Researcher: The target is disease resistance protein RGA5-like isoform X1 from Diospyros lotus, possibly just one domain of it: MIRAGQDKKQRIVIKLTMKSPKDRSKAMTIATKAAVSGNVSVKFEGEEKDKLVVIGNRVDHTALMKLLRKKVDRHASLEEVKEVEDIPA

The starting design is an antibody Fv: VH: EVQLVESGAEVKKPGSSVKVSCMASGGTYRYHTDSWVRQAPGQGLEWMGGINPNSGRTNYAQKFQGRVTITADASTSTVYMELSSLRSEDTAVYYCAREVIAVNGKEGVDGMGVWGQGTTVTVSS VL: QSALTQPASLSGSPGQSITISCSGSSSNIGDNDFVSWYQQHPGKAPKLIIYDVSNRPSGVSDRLSGSKSGTTASLTISGLQAEDEADYYCSSLDSNNNDVFGGGTKLTVL

Modelled complex:
């Protein structure tokens, strides 16, 4: 039996202000570790590349936000969390 | 409105284990973390650990590492805390508490905004 | 011993202002803004009154305010009323991203 809803991928969008390439690297590392499974997509989007987009299964969004606010941007804000069926390709 | 309802009082002997439940009603599991916090008689609050029911990830205070296990059952909207190798010093009220992270400035606060009523666990020989 | 130090007790008269301190370190209060305050009346569960250093949840009086400076957080209650008589706990995240509570302050309104 497959656990419906718990196995769906989530798309999470976080607005970040990053001051250095080190901040971007920290954000990528934190986001990559937030998913329980190894299938996670992490990228920066938006016109100013200031939106961290995380797509993955069973993402620990609370730990993600706390670590980002602690280590990258104290004002990081969670803009979107939604379930998606599958990531194309 | 989310309400957290805990299981009833327990009396235990030293060396045994206790498992306290915390059932959520009227709420959602989407964007939250659940914690267990205890309070010995006349003493302060002590964080024991927490779980993100979505990811299944747990964190434990070092003092309780190895003795505490926190689990979640999404089908019943219930979180559990099991404390093993009980001693008289474990006599306390055990609270569950919930933090709901705000999305787009809505739906939550960054803190434990909802609490259960507390479960008294007494450890005596 | 708690990593966050609060005075064990404080007292004030109705109408006065009081400030409860919460002293931490560079590894908790000093390195993040996840500072919260909880109010607990006898026989009841704690209630969140301040989060993220200075924010009040809906329904919490504006007589309560929070701040921090360096490694110390402060809760100020202005215009003291009898209902403010309670235990108060500060909270922060430690270096392991785990919650930690202060030892608590018993506030008496005389």
């Amino acid at each position: 039996m497959i656990r419906a809803g718990q196995d769906k991928k989530q798309r999470i969008v976080i607005k970040l202000t990053m001051k250095s390439p080190k901040d971007r690297s920290k954000a990528m590392t934190i986001a990559t570790k937030a998913a329980v499974s190894g299938n996670v997509s992490v990228k920066f989007e938006g016109e100013e590349k200031d939106k961290l987009v995380v797509i993955g299964n069973r993402v620990d969004h609370t730990a993600l936000m706390k670590l980002l606010r602690k280590k990258v941007d104290r004002h990081a804000s969670l803009e979107e969390v939604k379930e998606v069926e599958d990531i194309p390709a | 409105e989310v309400q957290l309802v805990e299981s009833g009082a327990e009396v235990k002997k030293p060396g045994s284990s206790v498992k306290v439940s915390c059932m959520a009603s009227g709420g959602t599991y989407r964007y939250h973390t659940d914690s267990w916090v205890r309070q010995a008689p006349g003493q302060g609050l002590e964080w024991m650990g927490g779980i993100n029911p979505n990811s299944g990830r747990t964190n434990y205070a070092q003092k309780f590492q190895g003795r505490v296990t926190i689990t979640a059952d999404a089908s019943t909207s219930t979180v559990y805390m099991e404390l093993s190798s009980l001693r008289s010093e474990d006599t306390a009220v055990y609270y569950c508490a919930r933090e709901v992270i705000a999305v787009n400035g809505k739906e939550g606060v960054d803190g434990m905004g909802v609490w259960g009523q507390g479960t008294t666990v007494t450890v005596s020989s | 011993q708690s990593a966050l130090t609060q005075p064990a007790s404080l007292s004030g008269s109705p109408g006065q202002s009081i400030t409860i301190s919460c002293s931490g370190s560079s590894s908790n209060i000093g390195d993040n803004d996840f500072v919260s305050w909880y109010q607990q009346h006898p026989g009841k569960a704690p209630k969140l009154i301040i989060y993220d250093v200075s924010n009040r949840p809906s329904g919490v009086s504006d007589r309560l305010s929070g701040s921090k400076s360096g490694t110390t957080a402060s809760l100020t209650i202005s215009g003291l009323q009898a209902e403010d008589e309670a235990d108060y706990y500060c909270s922060s995240l430690d270096s392991n991203n785990n919650d930690v509570f202060g030892g608590g302050t018993k506030l008496t309104v005389l």

How does it sit?

Modeller: All structures and outcomes here are computed, and none is measured. Numbering runs sequentially along each chain. The Fv covers the target helix from H61 to K70. Heavy CDR-H2 gathers around target D60, CDR-H3 reaches the strand at target L78, and the light chain meets target K66, L67, R69, K70 and R74.

Researcher: What about heavy Y31→L/heavy V109→I/light N97→L? Heavy Y31 rests on target H61 and V81, heavy V109 has no steady contact, and light N97 touches target L67.

Modeller: Computed binding goes up, and this becomes the parent sequence. Heavy L31 keeps both partners, heavy I109 makes no steady contact, and light L97 adds target A63. Leucine plausibly suits that nonpolar patch better than asparagine, though the three substitutions share the credit.

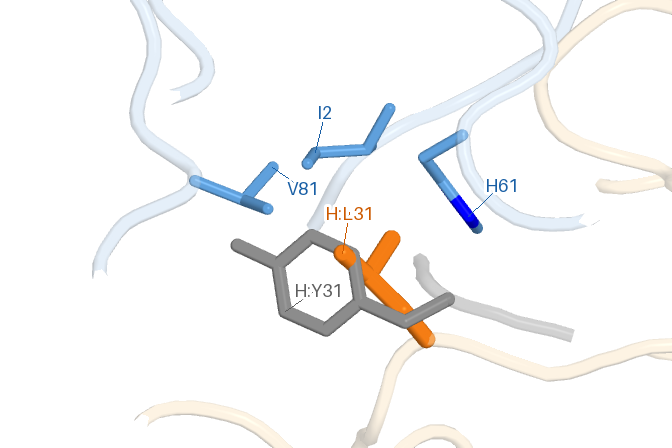
Heavy Y31→L beside target H61 and V81, with the old side chain gray, the new one orange and target residues blue. These views use one predicted model apiece and draw its polar contacts as dashes; some don't hold up in repeat predictions, and the text doesn't count them.

Researcher: And heavy N54→S/heavy D110→L? Heavy N54 hydrogen-bonds to target Q10 and the V59 backbone, while heavy D110 forms a salt bridge with target R69.

Modeller: The pair is predicted to be tolerated, ranking about level, so the parent stays. Those polar links disappear, but heavy I101 gains target M65 and L78, and heavy I109 gains target K66. The new packing may offset the losses.

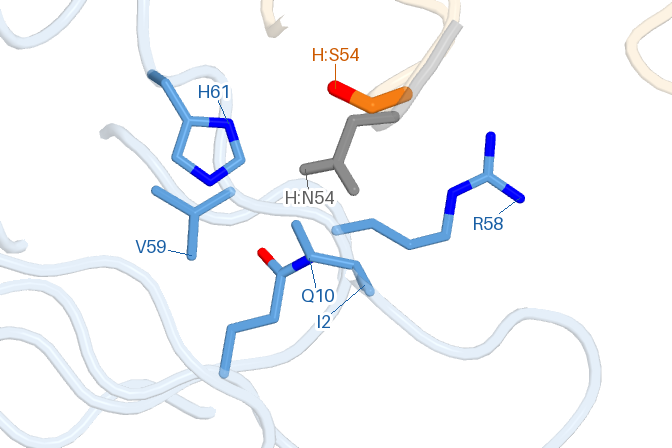
Heavy N54→S near target Q10, R58, V59 and H61.

Researcher: Heavy R57 lies against target D60 and pairs with its charge. What does heavy R57→D do?

Modeller: It ranks far worse, and no reliable pose emerges. Replacing a long positive side chain with a short negative one probably sets up repulsion with target D60.

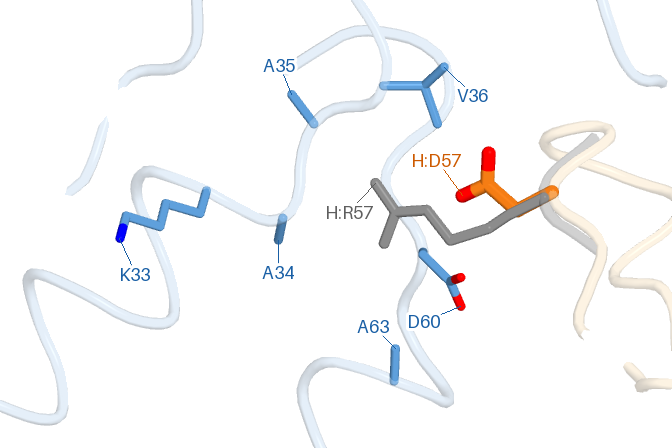
Heavy R57→D, overlaid on the parent's pose, near target K33, A34, A35 and D60.

Researcher: Take heavy L31→I/heavy T33→S. Heavy L31 contacts target H61 and V81, and heavy T33 contacts target T62.

Modeller: The calculation favors this design, which becomes the parent. Both positions keep their partners. Heavy S55 gains a hydrogen bond to target D60, heavy R57 gains one to the target A35 backbone, and heavy I101 reaches target H61. The salt bridges of heavy R57 and D110 are lost, so neither seems essential. The pair may let the loops settle more snugly.

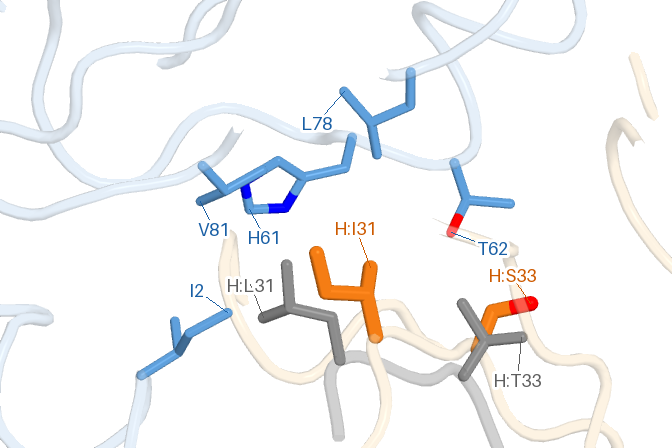
Heavy L31→I/T33→S with target H61, T62 and V81.

Researcher: How about heavy I31→L/heavy P53→H/light D33→Y? Heavy I31 sits on target H61 and V81, heavy P53 has no steady partner, and light D33 forms a salt bridge with target R74.

Modeller: Computed binding drops sharply. Heavy L31 and H53 make backbone hydrogen bonds to target H61 and Q6 respectively, and light Y33 hydrogen-bonds to target R74. Losing the charge pair or the proline's rigidity could outweigh these, but the effects cannot be separated.

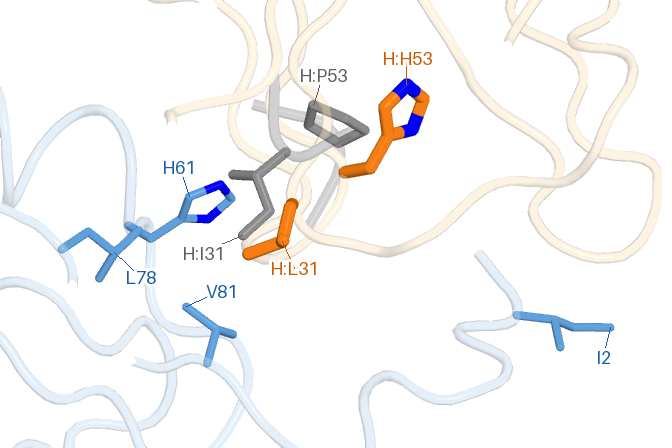
Heavy I31→L/P53→H near target H61, L78 and V81.

Researcher: Heavy G105 only grazes target S77 and L78. What happens with heavy G105→T?

Modeller: The design ranks worse. Threonine grazes the same residues, so contacts offer no explanation. The loop may need glycine's backbone freedom.

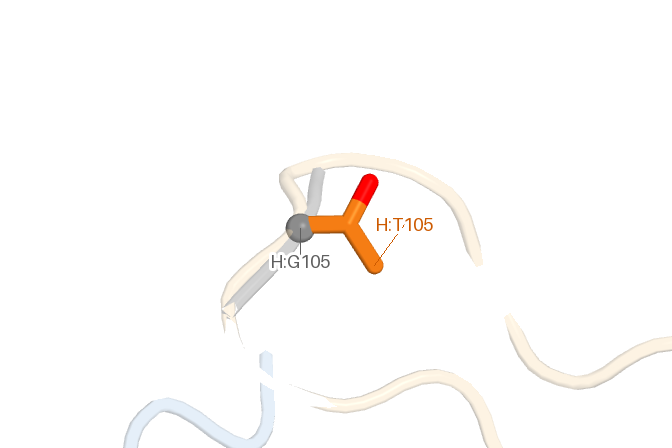
Heavy G105→T, with no target residue near enough to be drawn.

Researcher: And light L97→E, where the leucine packs against target A63 and L67?

Modeller: That is predicted to be very damaging. Glutamate keeps target L67 and forms a salt bridge with K70, but loses A63, while heavy I109 leaves target M65 and K66. The charge pair apparently cannot repay the lost nonpolar packing.

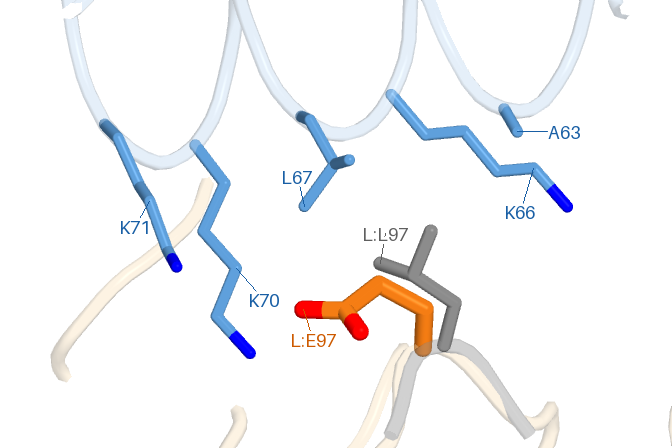
Light L97→E with target A63, L67 and K70.

Researcher: Consider heavy V103→R/heavy I109→K. In the parent, heavy V103 touches target L78 and E80, and heavy I109 touches target M65 and K66.

Modeller: The calculation strongly disfavors it. Heavy R103 only brushes the target strand, and heavy K109 has no steady contact. Both give up hydrophobic packing, and the lysine may also be repelled by target K66 and R69.

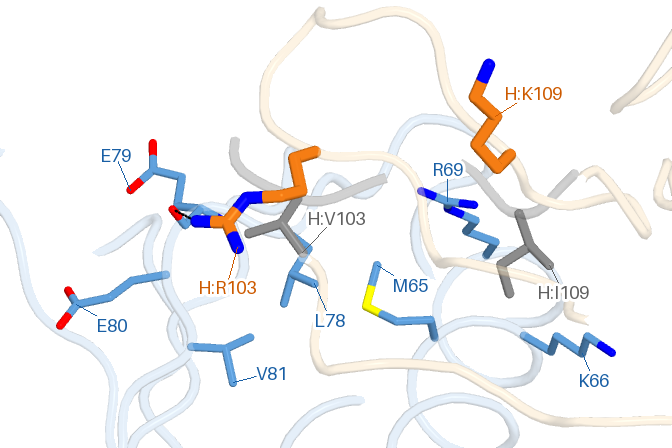
Heavy V103→R/I109→K near target M65, K66, R69, L78 and E80.

Researcher: What of heavy S55→H/light L97→M? The serine hydrogen-bonds to target D60, and the leucine covers target A63 and L67.

Modeller: This ranks far below the parent. Heavy H55 spreads over target V36 and R58 to D60 without that hydrogen bond, and heavy R57 loses its bonds to the target A34 and A35 backbone. Light M97 touches target K66 and L67 but misses A63. Either substitution could be responsible.

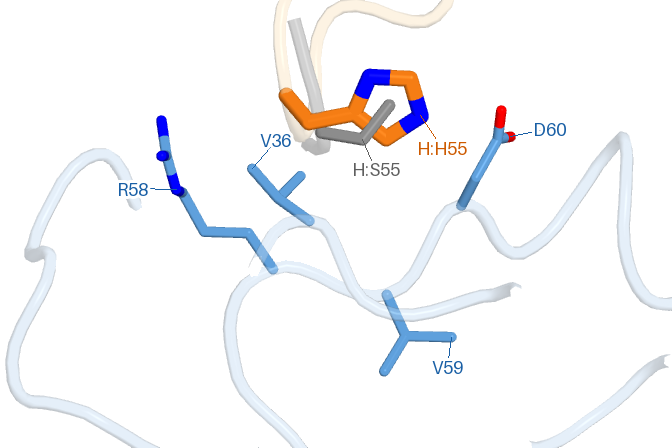
Heavy S55→H beside target V36, R58, V59 and D60.

Researcher: And heavy S55→Y alone, again replacing the serine bonded to target D60?

Modeller: Computed binding falls steeply. Tyrosine hydrogen-bonds to target Q10 and packs widely, yet heavy R57 loses its backbone bonds to target K33, A34 and A35, despite regaining its salt bridge. As with histidine, a bulky ring seems to displace the neighboring arginine.

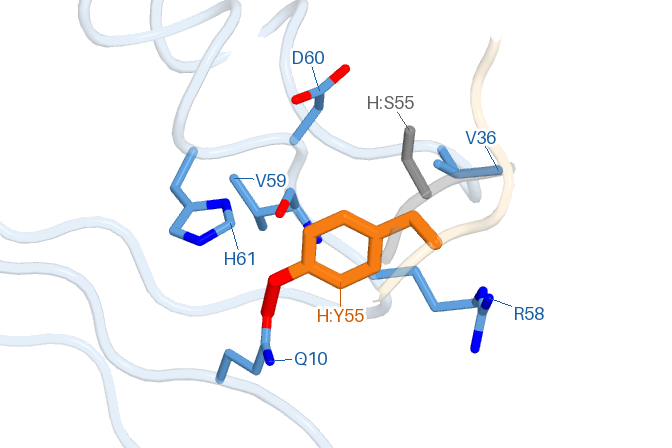
Heavy S55→Y with target Q10 and R58 to H61.

Researcher: How does light L97→S fare, in place of the leucine on target A63 and L67?

Modeller: It is heavily disfavored by the calculation. Serine hardly reaches target L67 and K70. Since it adds no charge, simply losing the leucine's packing appears costly.

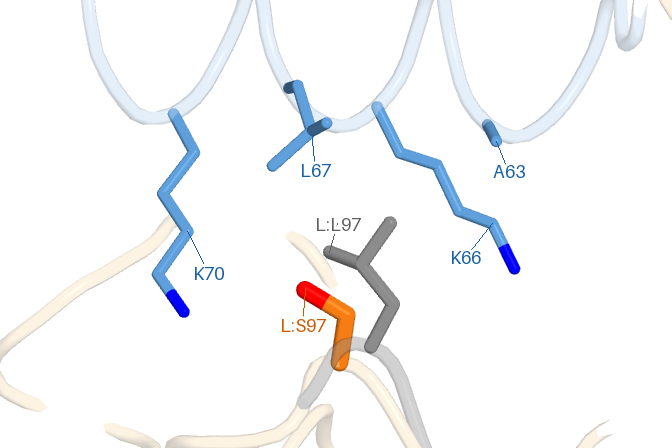
Light L97→S near target A63, L67 and K70.

Researcher: Then heavy I109→V/light L97→D? The isoleucine lies on target M65 and K66, the leucine on target A63 and L67.

Modeller: Computed binding goes down. Heavy V109 has no steady contact, and light D97 trades packing for a salt bridge with target K70. Reduced nonpolar contact is again the likely cost, though the contacts don't explain why the drop is smaller than with glutamate.

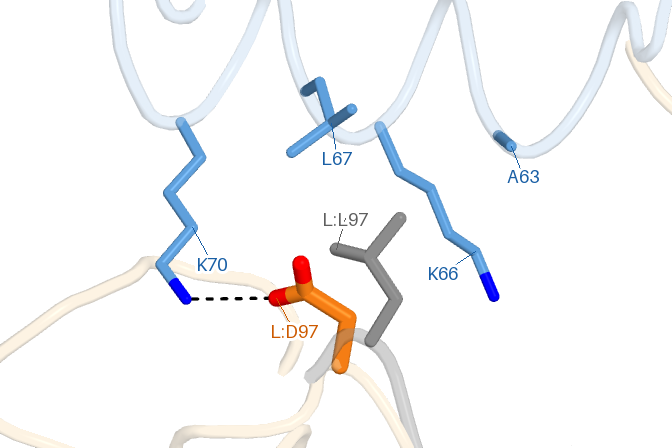
Light L97→D with target A63, L67 and K70.

Researcher: Light N32 leans on target K70. What about light N32→S?

Modeller: It is predicted to be advantageous and is carried forward as the parent. Serine still touches target K70, light F34 now does too, and heavy E107 gains a hydrogen bond to target H75. The smaller side chain may let its neighbors approach more closely.

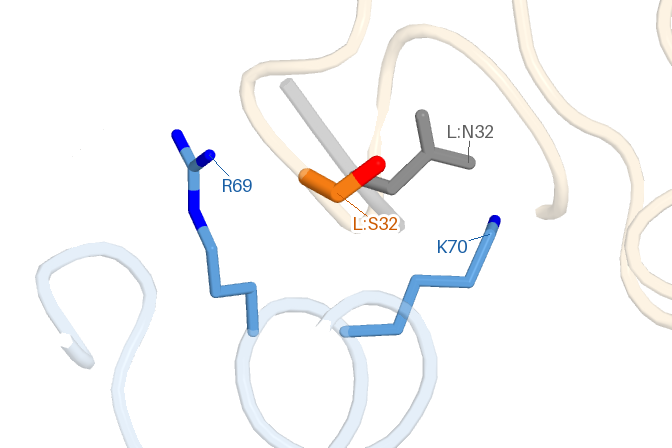
Light N32→S beside target R69 and K70.

Researcher: Suppose we take heavy I31→Y/light L97→N. Heavy I31 contacts target H61 and V81, and light L97 now spans target A63, K66, L67 and K70.

Modeller: The design ranks much worse, with no dependable pose. Restoring these starting residues fits a preference for aliphatic side chains at one or both positions, although the contacts don't explain why the pose becomes uncertain.

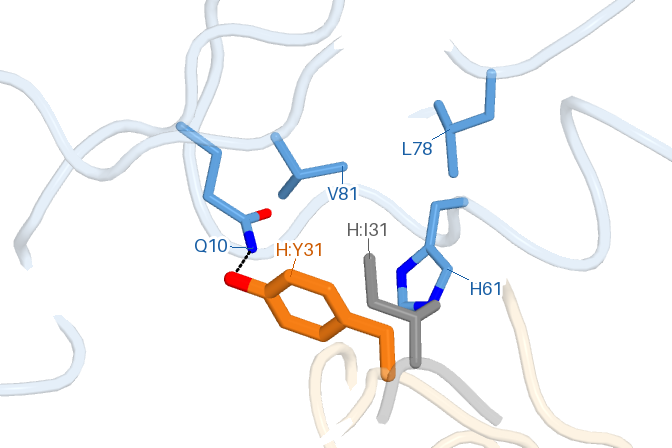
Heavy I31→Y near target H61 and V81.

Researcher: And heavy N52→D/heavy E107→N? Heavy N52 hydrogen-bonds to target D60 and T62, and heavy E107 to target H75.

Modeller: Computed binding is essentially unchanged, and the parent is kept. Heavy D52 sits near the like charge of target D60, but hydrogen-bonds to target T62 and the H61 and T62 backbone, which may compensate. Heavy N107 loses target H75, suggesting that bond is dispensable.

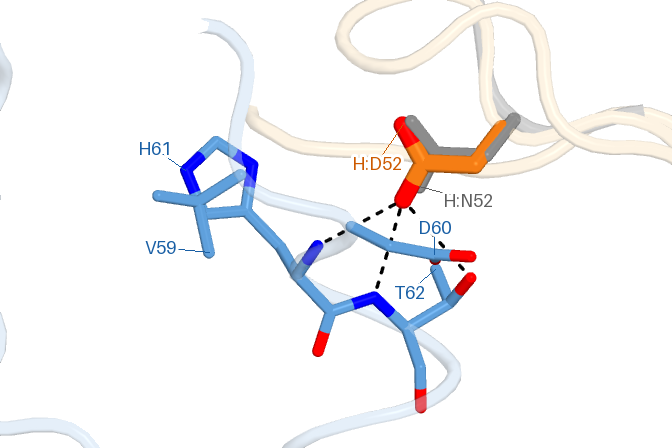
Heavy N52→D with target D60, H61 and T62.

Researcher: Heavy N104 pairs backbone to backbone with target L78. What does heavy N104→Y give?

Modeller: The calculation disfavors it. The backbone bond survives, while heavy E107 stops packing against target H75. The ring may disturb the loop, but the contacts say little about why.

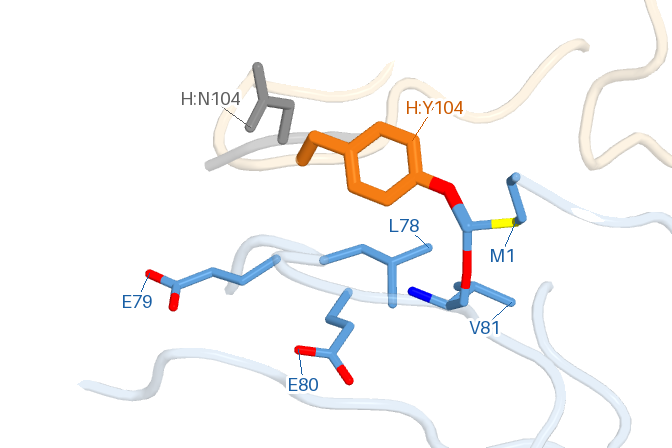
Heavy N104→Y along target L78 to V81.

Researcher: Which design comes out best overall?

Modeller: The one carrying heavy Y31→I/T33→S/V109→I and light N32→S/N97→L. It ranks far better than the start, with a confidently predicted interface: VH: EVQLVESGAEVKKPGSSVKVSCMASGGTYRIHSDSWVRQAPGQGLEWMGGINPNSGRTNYAQKFQGRVTITADASTSTVYMELSSLRSEDTAVYYCAREVIAVNGKEGIDGMGVWGQGTTVTVSS VL: QSALTQPASLSGSPGQSITISCSGSSSNIGDSDFVSWYQQHPGKAPKLIIYDVSNRPSGVSDRLSGSKSGTTASLTISGLQAEDEADYYCSSLDSNLNDVFGGGTKLTVL

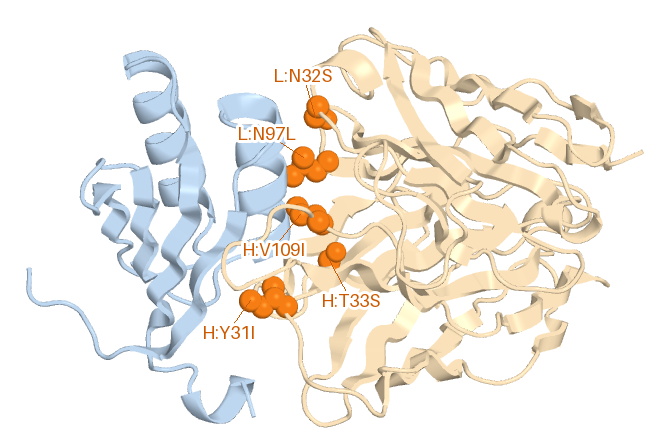
The whole final complex, with the target pale blue, the binder pale orange and side chains that differ from the start as orange spheres.

Researcher: So what does this target want from a binder?

Modeller: The predictions favor nonpolar packing along its helix and neighboring strand. Leucine at light 97, over target A63 and L67, has the clearest support. Heavy I31 on target H61 and V81, heavy I109 on M65 and K66, and heavy V103 on L78 fit that pattern, though none is varied alone.

Around target D60, they favor a small serine at heavy 55 and an arginine at heavy 57 that reaches the target backbone from K33 to A35. They also favor serine at light 32, and asparagine and glycine at heavy 104 and 105 beside target L78. Heavy E99 and light D33 supply salt bridges to target K66 and R74 in the best design.

The predictions argue against an acid at heavy 57, rings at heavy 55 and polar residues at light 97. An extra salt bridge or a wider footprint is not expected to help when it costs existing packing or backbone hydrogen bonds.